Target, a DUF3368 domain-containing protein from Caldilineae: MNALLDNTVLSNFAVIQRADLIELVLAADAATTRAVLEEHAVGVETGRLPACDWSRLAVLDVTDTAKHLYRQLRVHLGRGEAACLAVARTEGHRVFTDDRDARRFAMQLQVPISGTLGILVLAVDKGILTLEEGDHYLGHMIEAGYRAPFATLVTLLR

Starting minibinder, 68 residues: MTIDDLLYAAGDLIFLAEKGKYTIEEAANIAKRLIGQFEDKEEAFRIVKENFEGYNETARKFVEAVLS

The target site combines nonpolar residues, including F96, M107, L122, F150 and L156, with the charged R94, R103 and R104. The binder lays helix 1 across it, with helices 2 and 3 adding contacts. All structures and binding effects described here are computed, not measured. Each design is compared with the reference, the best design so far, and substitutions carry forward only where stated.

## Design 1: D5->M

Problem: Binder D5, in helix 1, rests against target P149. Is D5->M a gain-of-affinity substitution?

Solution: No, predicted affinity is about the same. Methionine also reaches target F150, but binder L34 loses that contact, so the changes may cancel.

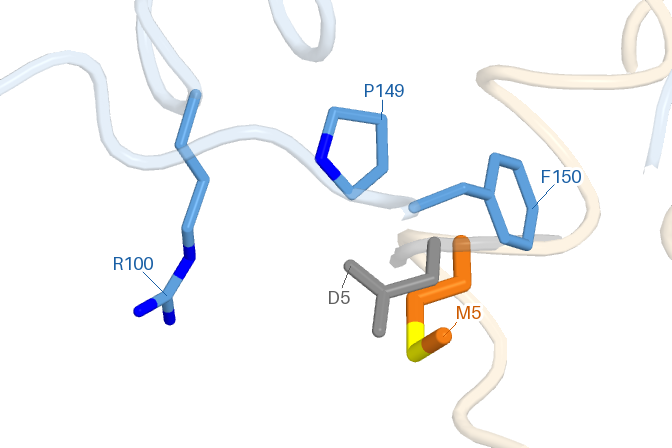
D5->M near target R100, P149 and F150, with the old side chain gray, the new one orange and target residues blue. Only one of the repeated predictions is pictured each time, with dashes for its possible hydrogen bonds; the text counts only contacts that most of the models share.

## Design 2: L16->R

Problem: Binder L16, in helix 1, touches target V121 and L122. Does L16->R do anything to binding at all?

Solution: Not really, it is predicted to be neutral. Arginine keeps those contacts and hydrogen-bonds to the target's L156 backbone. Its long stem probably stands in for leucine, while lost packing nearby may offset the bond.

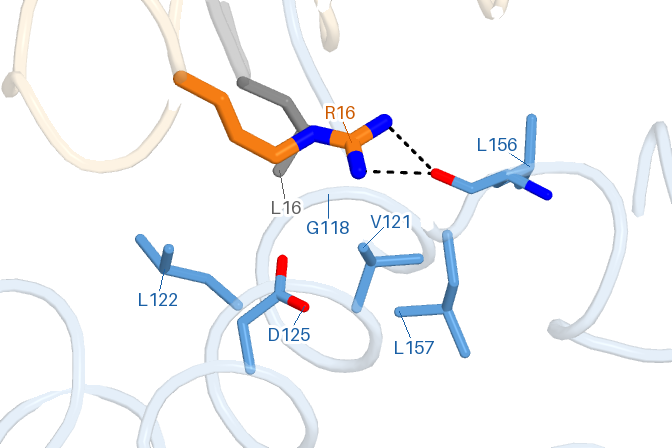
L16->R beside target V121, L122 and L156.

## Design 3: D5->Q

Problem: Binder D5 meets target P149 without a hydrogen bond. Does D5->Q strengthen or weaken the complex?

Solution: It strengthens the modelled complex and becomes the reference. Glutamine lies against target P149 and F150 and hydrogen-bonds to the P149 backbone. Its amide supplies a donor that aspartate and methionine lack, which likely explains the gain.

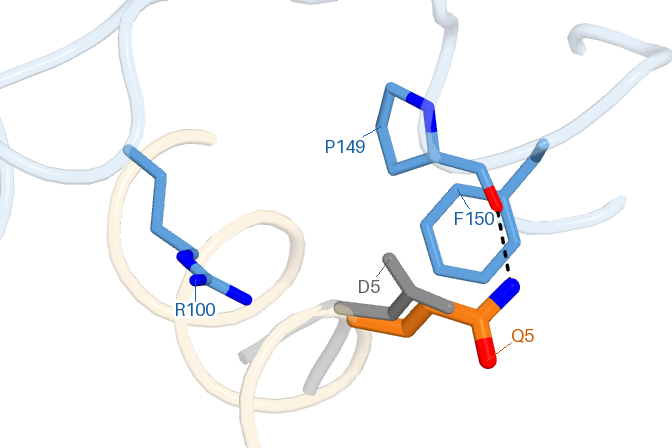
D5->Q with target R100, P149 and F150.

## Design 4: R33->F

Problem: Binder R33, in helix 2, hydrogen-bonds to the target backbone at T155 and L157. Does R33->F raise affinity?

Solution: No, it reduces predicted affinity. The ring touches target R158, while binder E26 loses its salt bridge to that residue. Nonpolar contact seems a poor replacement for polar bonds along the target's tail.

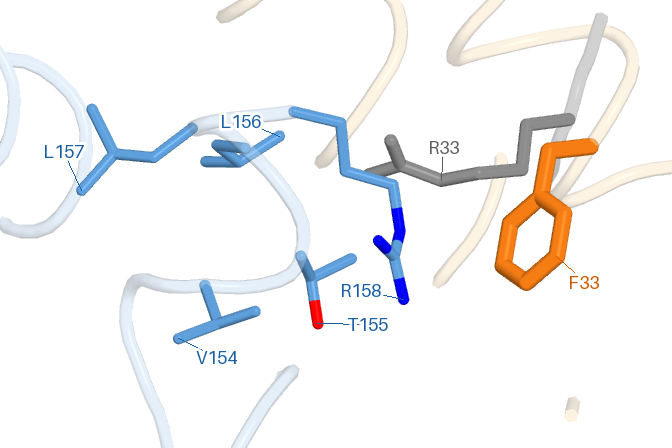
R33->F alongside target T155, L157 and R158.

## Design 5: Q5->L

Problem: Binder Q5 touches target P149 and F150 and bonds to the P149 backbone. Does Q5->L affect binding at all?

Solution: Yes, it greatly weakens predicted binding. Leucine retains only the packing against P149, suggesting that glutamine's reach and hydrogen bond matter.

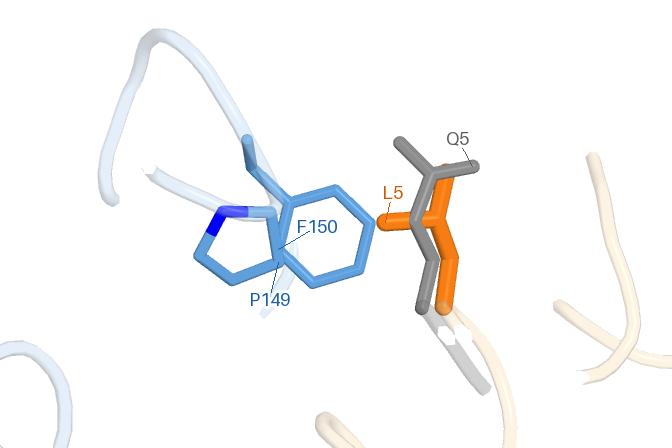
Q5->L beside target P149 and F150.

## Design 6: Q5->I

Problem: At the same target pair, P149 and F150, does the binder's Q5->I strengthen or weaken the complex?

Solution: It weakens the modelled complex sharply. Isoleucine touches both residues but cannot bond to the backbone, so packing alone appears insufficient. Binder M1 also loses contact with target F150.

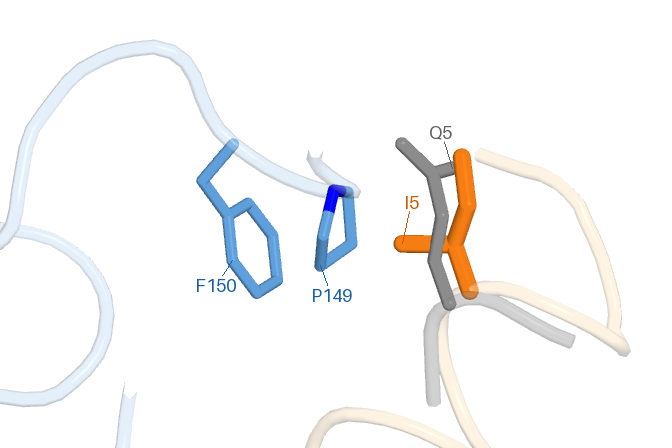
Q5->I beside target P149 and F150.

## Design 7: A9->M

Problem: Binder A9, in helix 1, sits against target F150. Is A9->M a gain-of-affinity substitution?

Solution: No, predicted affinity falls steeply. Methionine adds contacts with target L117, P149 and L156, but binder Q5 loses its hydrogen bond and its hold on F150. The extra bulk probably crowds out a more useful neighbor.

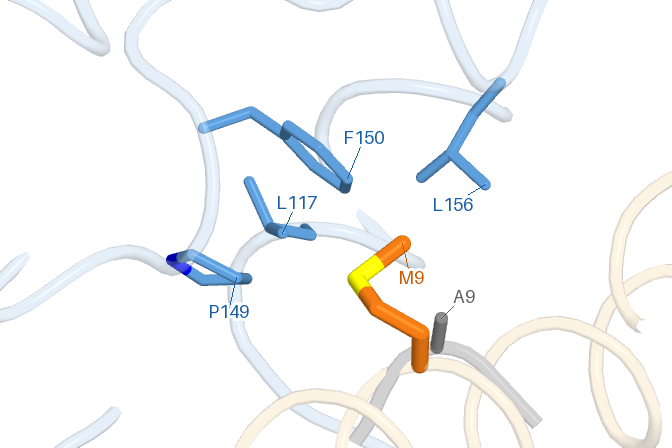
A9->M among target L117, P149, F150 and L156.

## Design 8: D4->V

Problem: Binder D4, early in helix 1, forms salt bridges with target R100 and R104. Does D4->V do anything to binding?

Solution: Yes, it weakens predicted binding. Valine still touches R100 but cannot pair with either arginine. With other contacts unchanged, the missing negative charge is the likely cause.

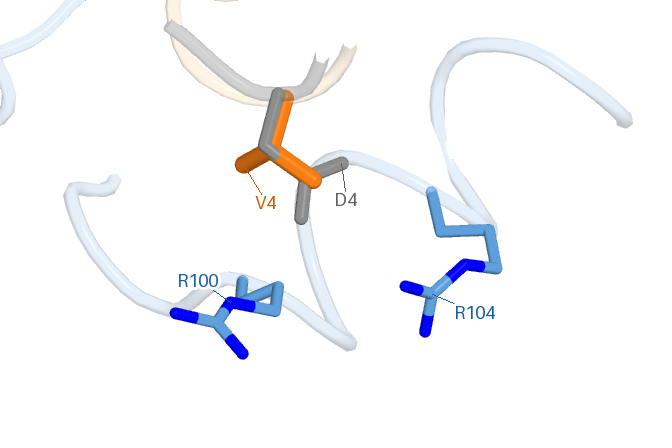
D4->V facing target R100 and R104.

## Design 9: L34->F

Problem: Binder L34, in helix 2, leans on target T155. Does L34->F strengthen or weaken the complex?

Solution: It is predicted to weaken it. Phenylalanine additionally reaches target L156, while binder Y22 shifts from target R158 to L157. These mixed changes do not clearly explain the loss.

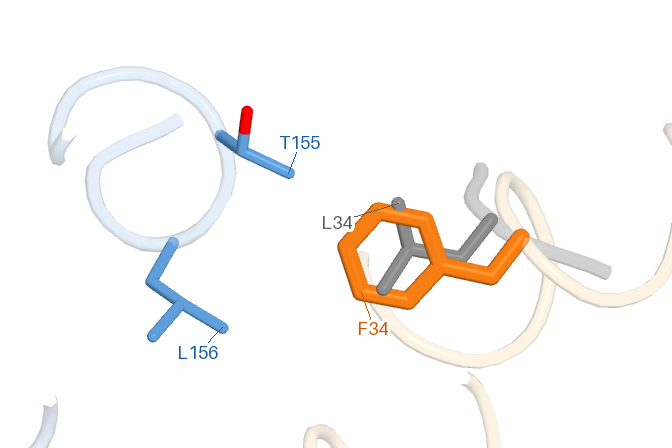
L34->F next to target T155 and L156.

## Design 10: L7->R

Problem: Binder L7, in helix 1, contacts target M107. Does L7->R bring a gain in affinity?

Solution: No, computed affinity drops. Arginine keeps the M107 contact but places a positive charge near target R104, where repulsion is likely.

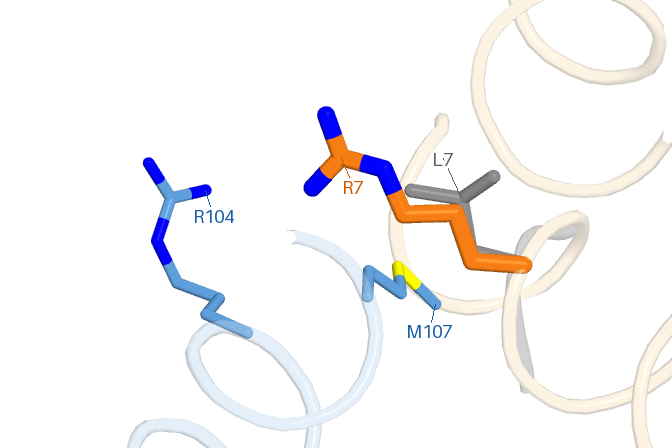
L7->R near target R104 and M107.

## Design 11: Y8->P/E26->P

Problem: Binder Y8, in helix 1, touches target R103 and P149 and bonds to the D98 and R100 backbone. Binder E26, in helix 2, pairs with target R158. Does Y8->P/E26->P change binding at all?

Solution: Yes, predicted binding weakens. P8 keeps the packing without the hydrogen bonds, and P26 makes no stable contact. Proline may also distort either helix, and the substitutions' effects cannot be separated.

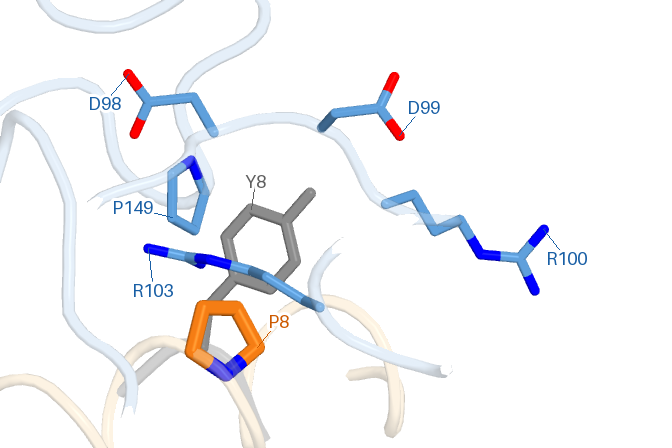
Y8->P with target D98, R100, R103 and P149.

## Design 12: F15->S

Problem: Binder F15, in helix 1, nestles among target L26, R94, F96, S114, G118 and L122. Does F15->S strengthen or weaken the complex?

Solution: It weakens the modelled complex. Serine only grazes this patch, and binder E18 loses its salt bridge to target R94. The largely nonpolar surface probably needs a bigger side chain to cover it.

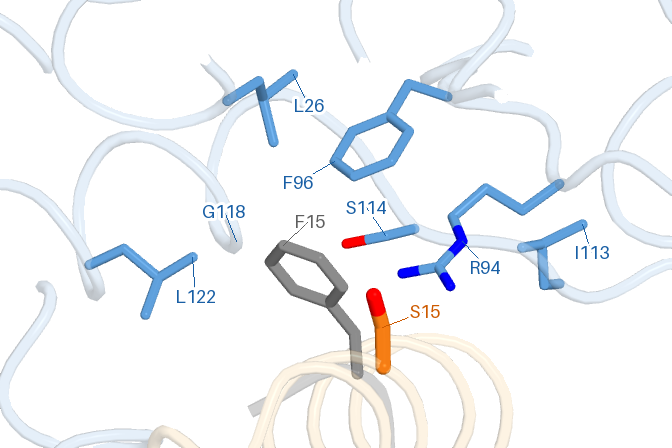
F15->S among target L26, R94, F96, S114 and L122.

## Design 13: I14->R/F15->P

Problem: In helix 1, binder I14 just brushes target R94, while F15 covers the patch around target F96. Is I14->R/F15->P a gain-of-affinity pair?

Solution: No, predicted binding is far worse. No reliable pose emerges, so new contacts cannot be assigned. Losing the ring and putting proline in the helix are plausible causes, though R14 may contribute.

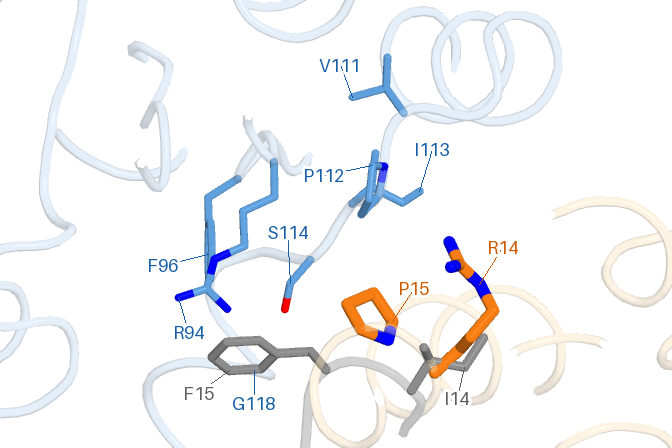
I14->R/F15->P near target R94, F96 and S114.

## Design 14: M1->E/N51->Q

Problem: The binder's N-terminal M1 touches target F150, and its N51, in helix 3, touches target M107. Does M1->E/N51->Q do anything to binding?

Solution: Yes, it greatly weakens predicted binding. Q51 stays against M107, whereas E1 hardly reaches F150. Lost nonpolar cover on that ring may be responsible, but neither substitution is tested alone.

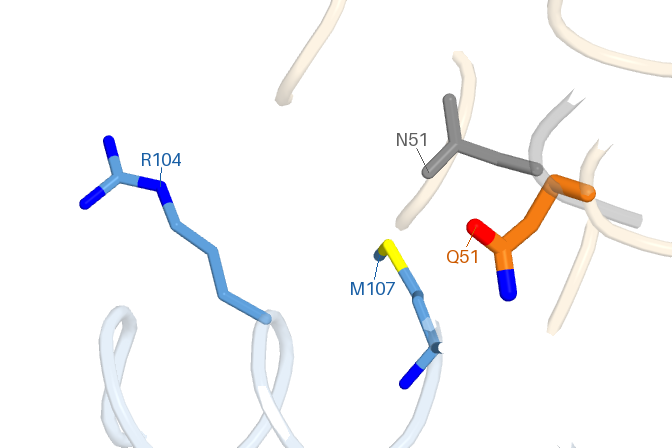
N51->Q beside target R104 and M107.

## Design 15: D12->E

Problem: Binder D12, midway along helix 1, touches target G118 and hydrogen-bonds to S114 and the G115 backbone. Does D12->E strengthen or weaken the complex?

Solution: It strengthens the predicted complex and joins Q5 in the reference. Glutamate keeps those bonds, adds one to the G118 backbone, touches target L156 and forms a salt bridge with target R103. Its extra methylene apparently brings the same charge within reach of new partners.

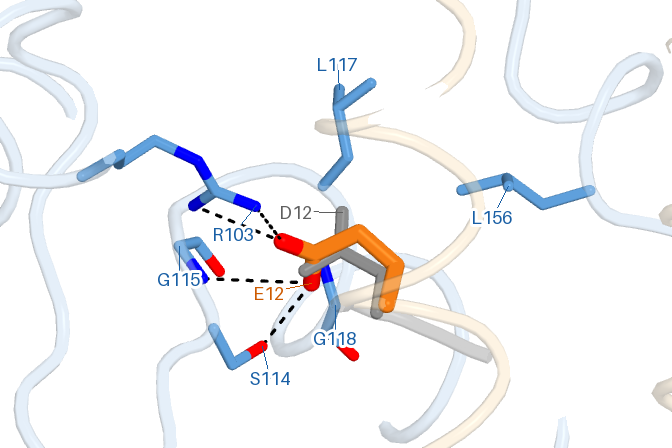
D12->E among target R103, S114, G115, G118 and L156.

## Design 16: K21->S/Y55->V

Problem: Binder K21, in a loop, touches target V121 and forms a salt bridge with D125. Binder Y55, in helix 3, covers target M107, Q110, V111 and P112. Does K21->S/Y55->V raise affinity?

Solution: Yes, predicted affinity improves, and both substitutions enter the reference. S21 hydrogen-bonds to D125 and, through its backbone, to target R158, while V55 retains Q110 and P112. Smaller residues may fit these spots more easily, though neither earns the credit alone.

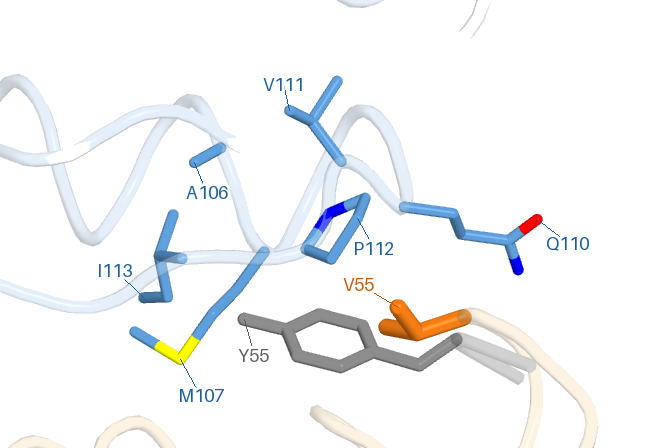
Y55->V against target M107, Q110, V111 and P112.

## Design 17: Y8->E/S21->G

Problem: Binder Y8 now hydrogen-bonds to target D98, Y146 and the T116 and L117 backbone, while binder S21 bonds to target D125. Does Y8->E/S21->G affect binding at all?

Solution: Not really, predicted binding is similar. Those bonds disappear and E8 sits near the like-charged D98, yet it still packs against target R103 and P149. New packing by binder E12 and Y22 may compensate.

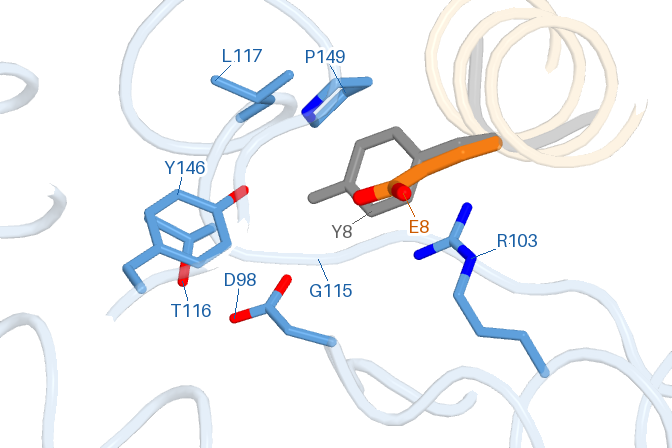
Y8->E with target D98, R103, Y146 and P149.

## Design 18: L7->I/E12->R

Problem: Binder L7 touches target M107, and binder E12 bonds to target R103, S114 and nearby backbone. Does L7->I/E12->R strengthen or weaken the complex?

Solution: It severely weakens the predicted complex, leaving no dependable pose. Arginine probably repels R103 and cannot accept the hydrogen bonds that glutamate does, although an effect of I7 cannot be excluded.

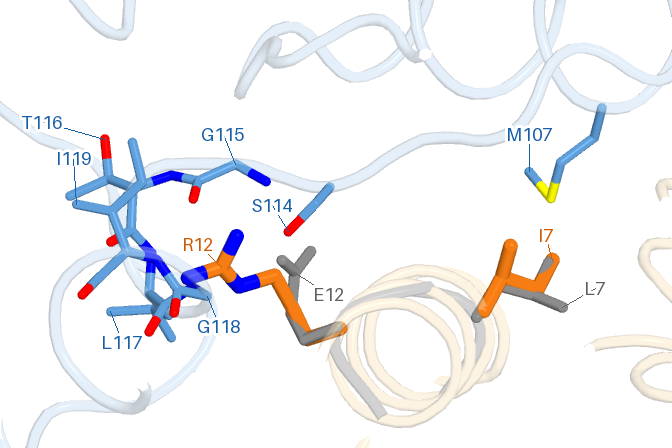
L7->I/E12->R laid onto the earlier design's pose, near target M107, S114, G115 and G118.

## Design 19: Y8->T/A9->G

Problem: Binder Y8 reaches target D98 and Y146, and neighboring A9 touches target F150. Is Y8->T/A9->G a gain-of-affinity pair?

Solution: No, predicted affinity is essentially unchanged. T8 loses tyrosine's side-chain bonds but keeps its backbone bond to target R103 and its packing against R103 and P149. G9 only skims F150. Together with design 17, this suggests the tyrosine ring is dispensable.

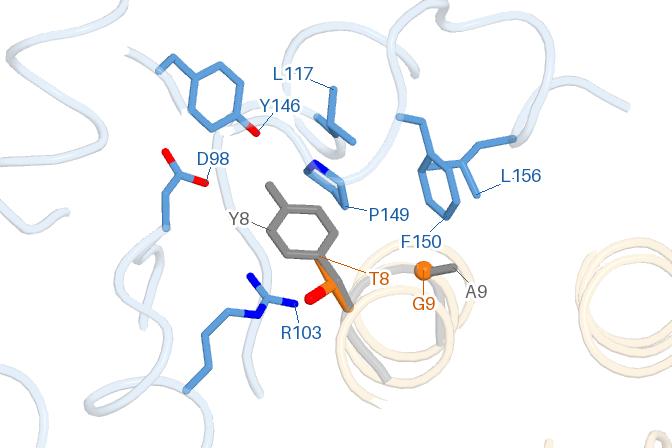
Y8->T/A9->G near target D98, R103, Y146, P149 and F150.

## What the target wants

The best design is design 16, which carries D5->Q/D12->E/K21->S/Y55->V and is predicted to bind far better than the start: MTIDQLLYAAGELIFLAEKGSYTIEEAANIAKRLIGQFEDKEEAFRIVKENFEGVNETARKFVEAVLS

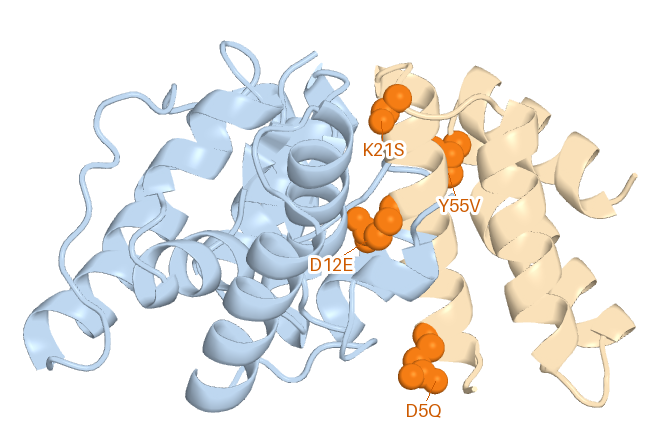
The final complex, with the target pale blue, the binder pale orange and side chains that differ from the start as orange spheres.

The predictions favor an interface carried by binder helix 1. They call for an acid at position 4 facing target R100 and R104, and glutamine at 5 to bond to the target's P149 backbone. Position 12 does best with glutamate reaching target R103 and the S114 loop, and position 15 with a large nonpolar ring by target F96. Elsewhere on the binder, they favor R33 bonding to the target's tail, leucine over phenylalanine at 34, and S21 together with V55. Position 16 accepts arginine, and position 8 tolerates glutamate or threonine in the pairs tried.

The predictions disfavor branched nonpolar residues at binder position 5, bulk at 9 and positive charge at 7. Less certainly, because the evidence comes from paired substitutions, they also argue against arginine at 12, glutamate at 1 and proline within the helices.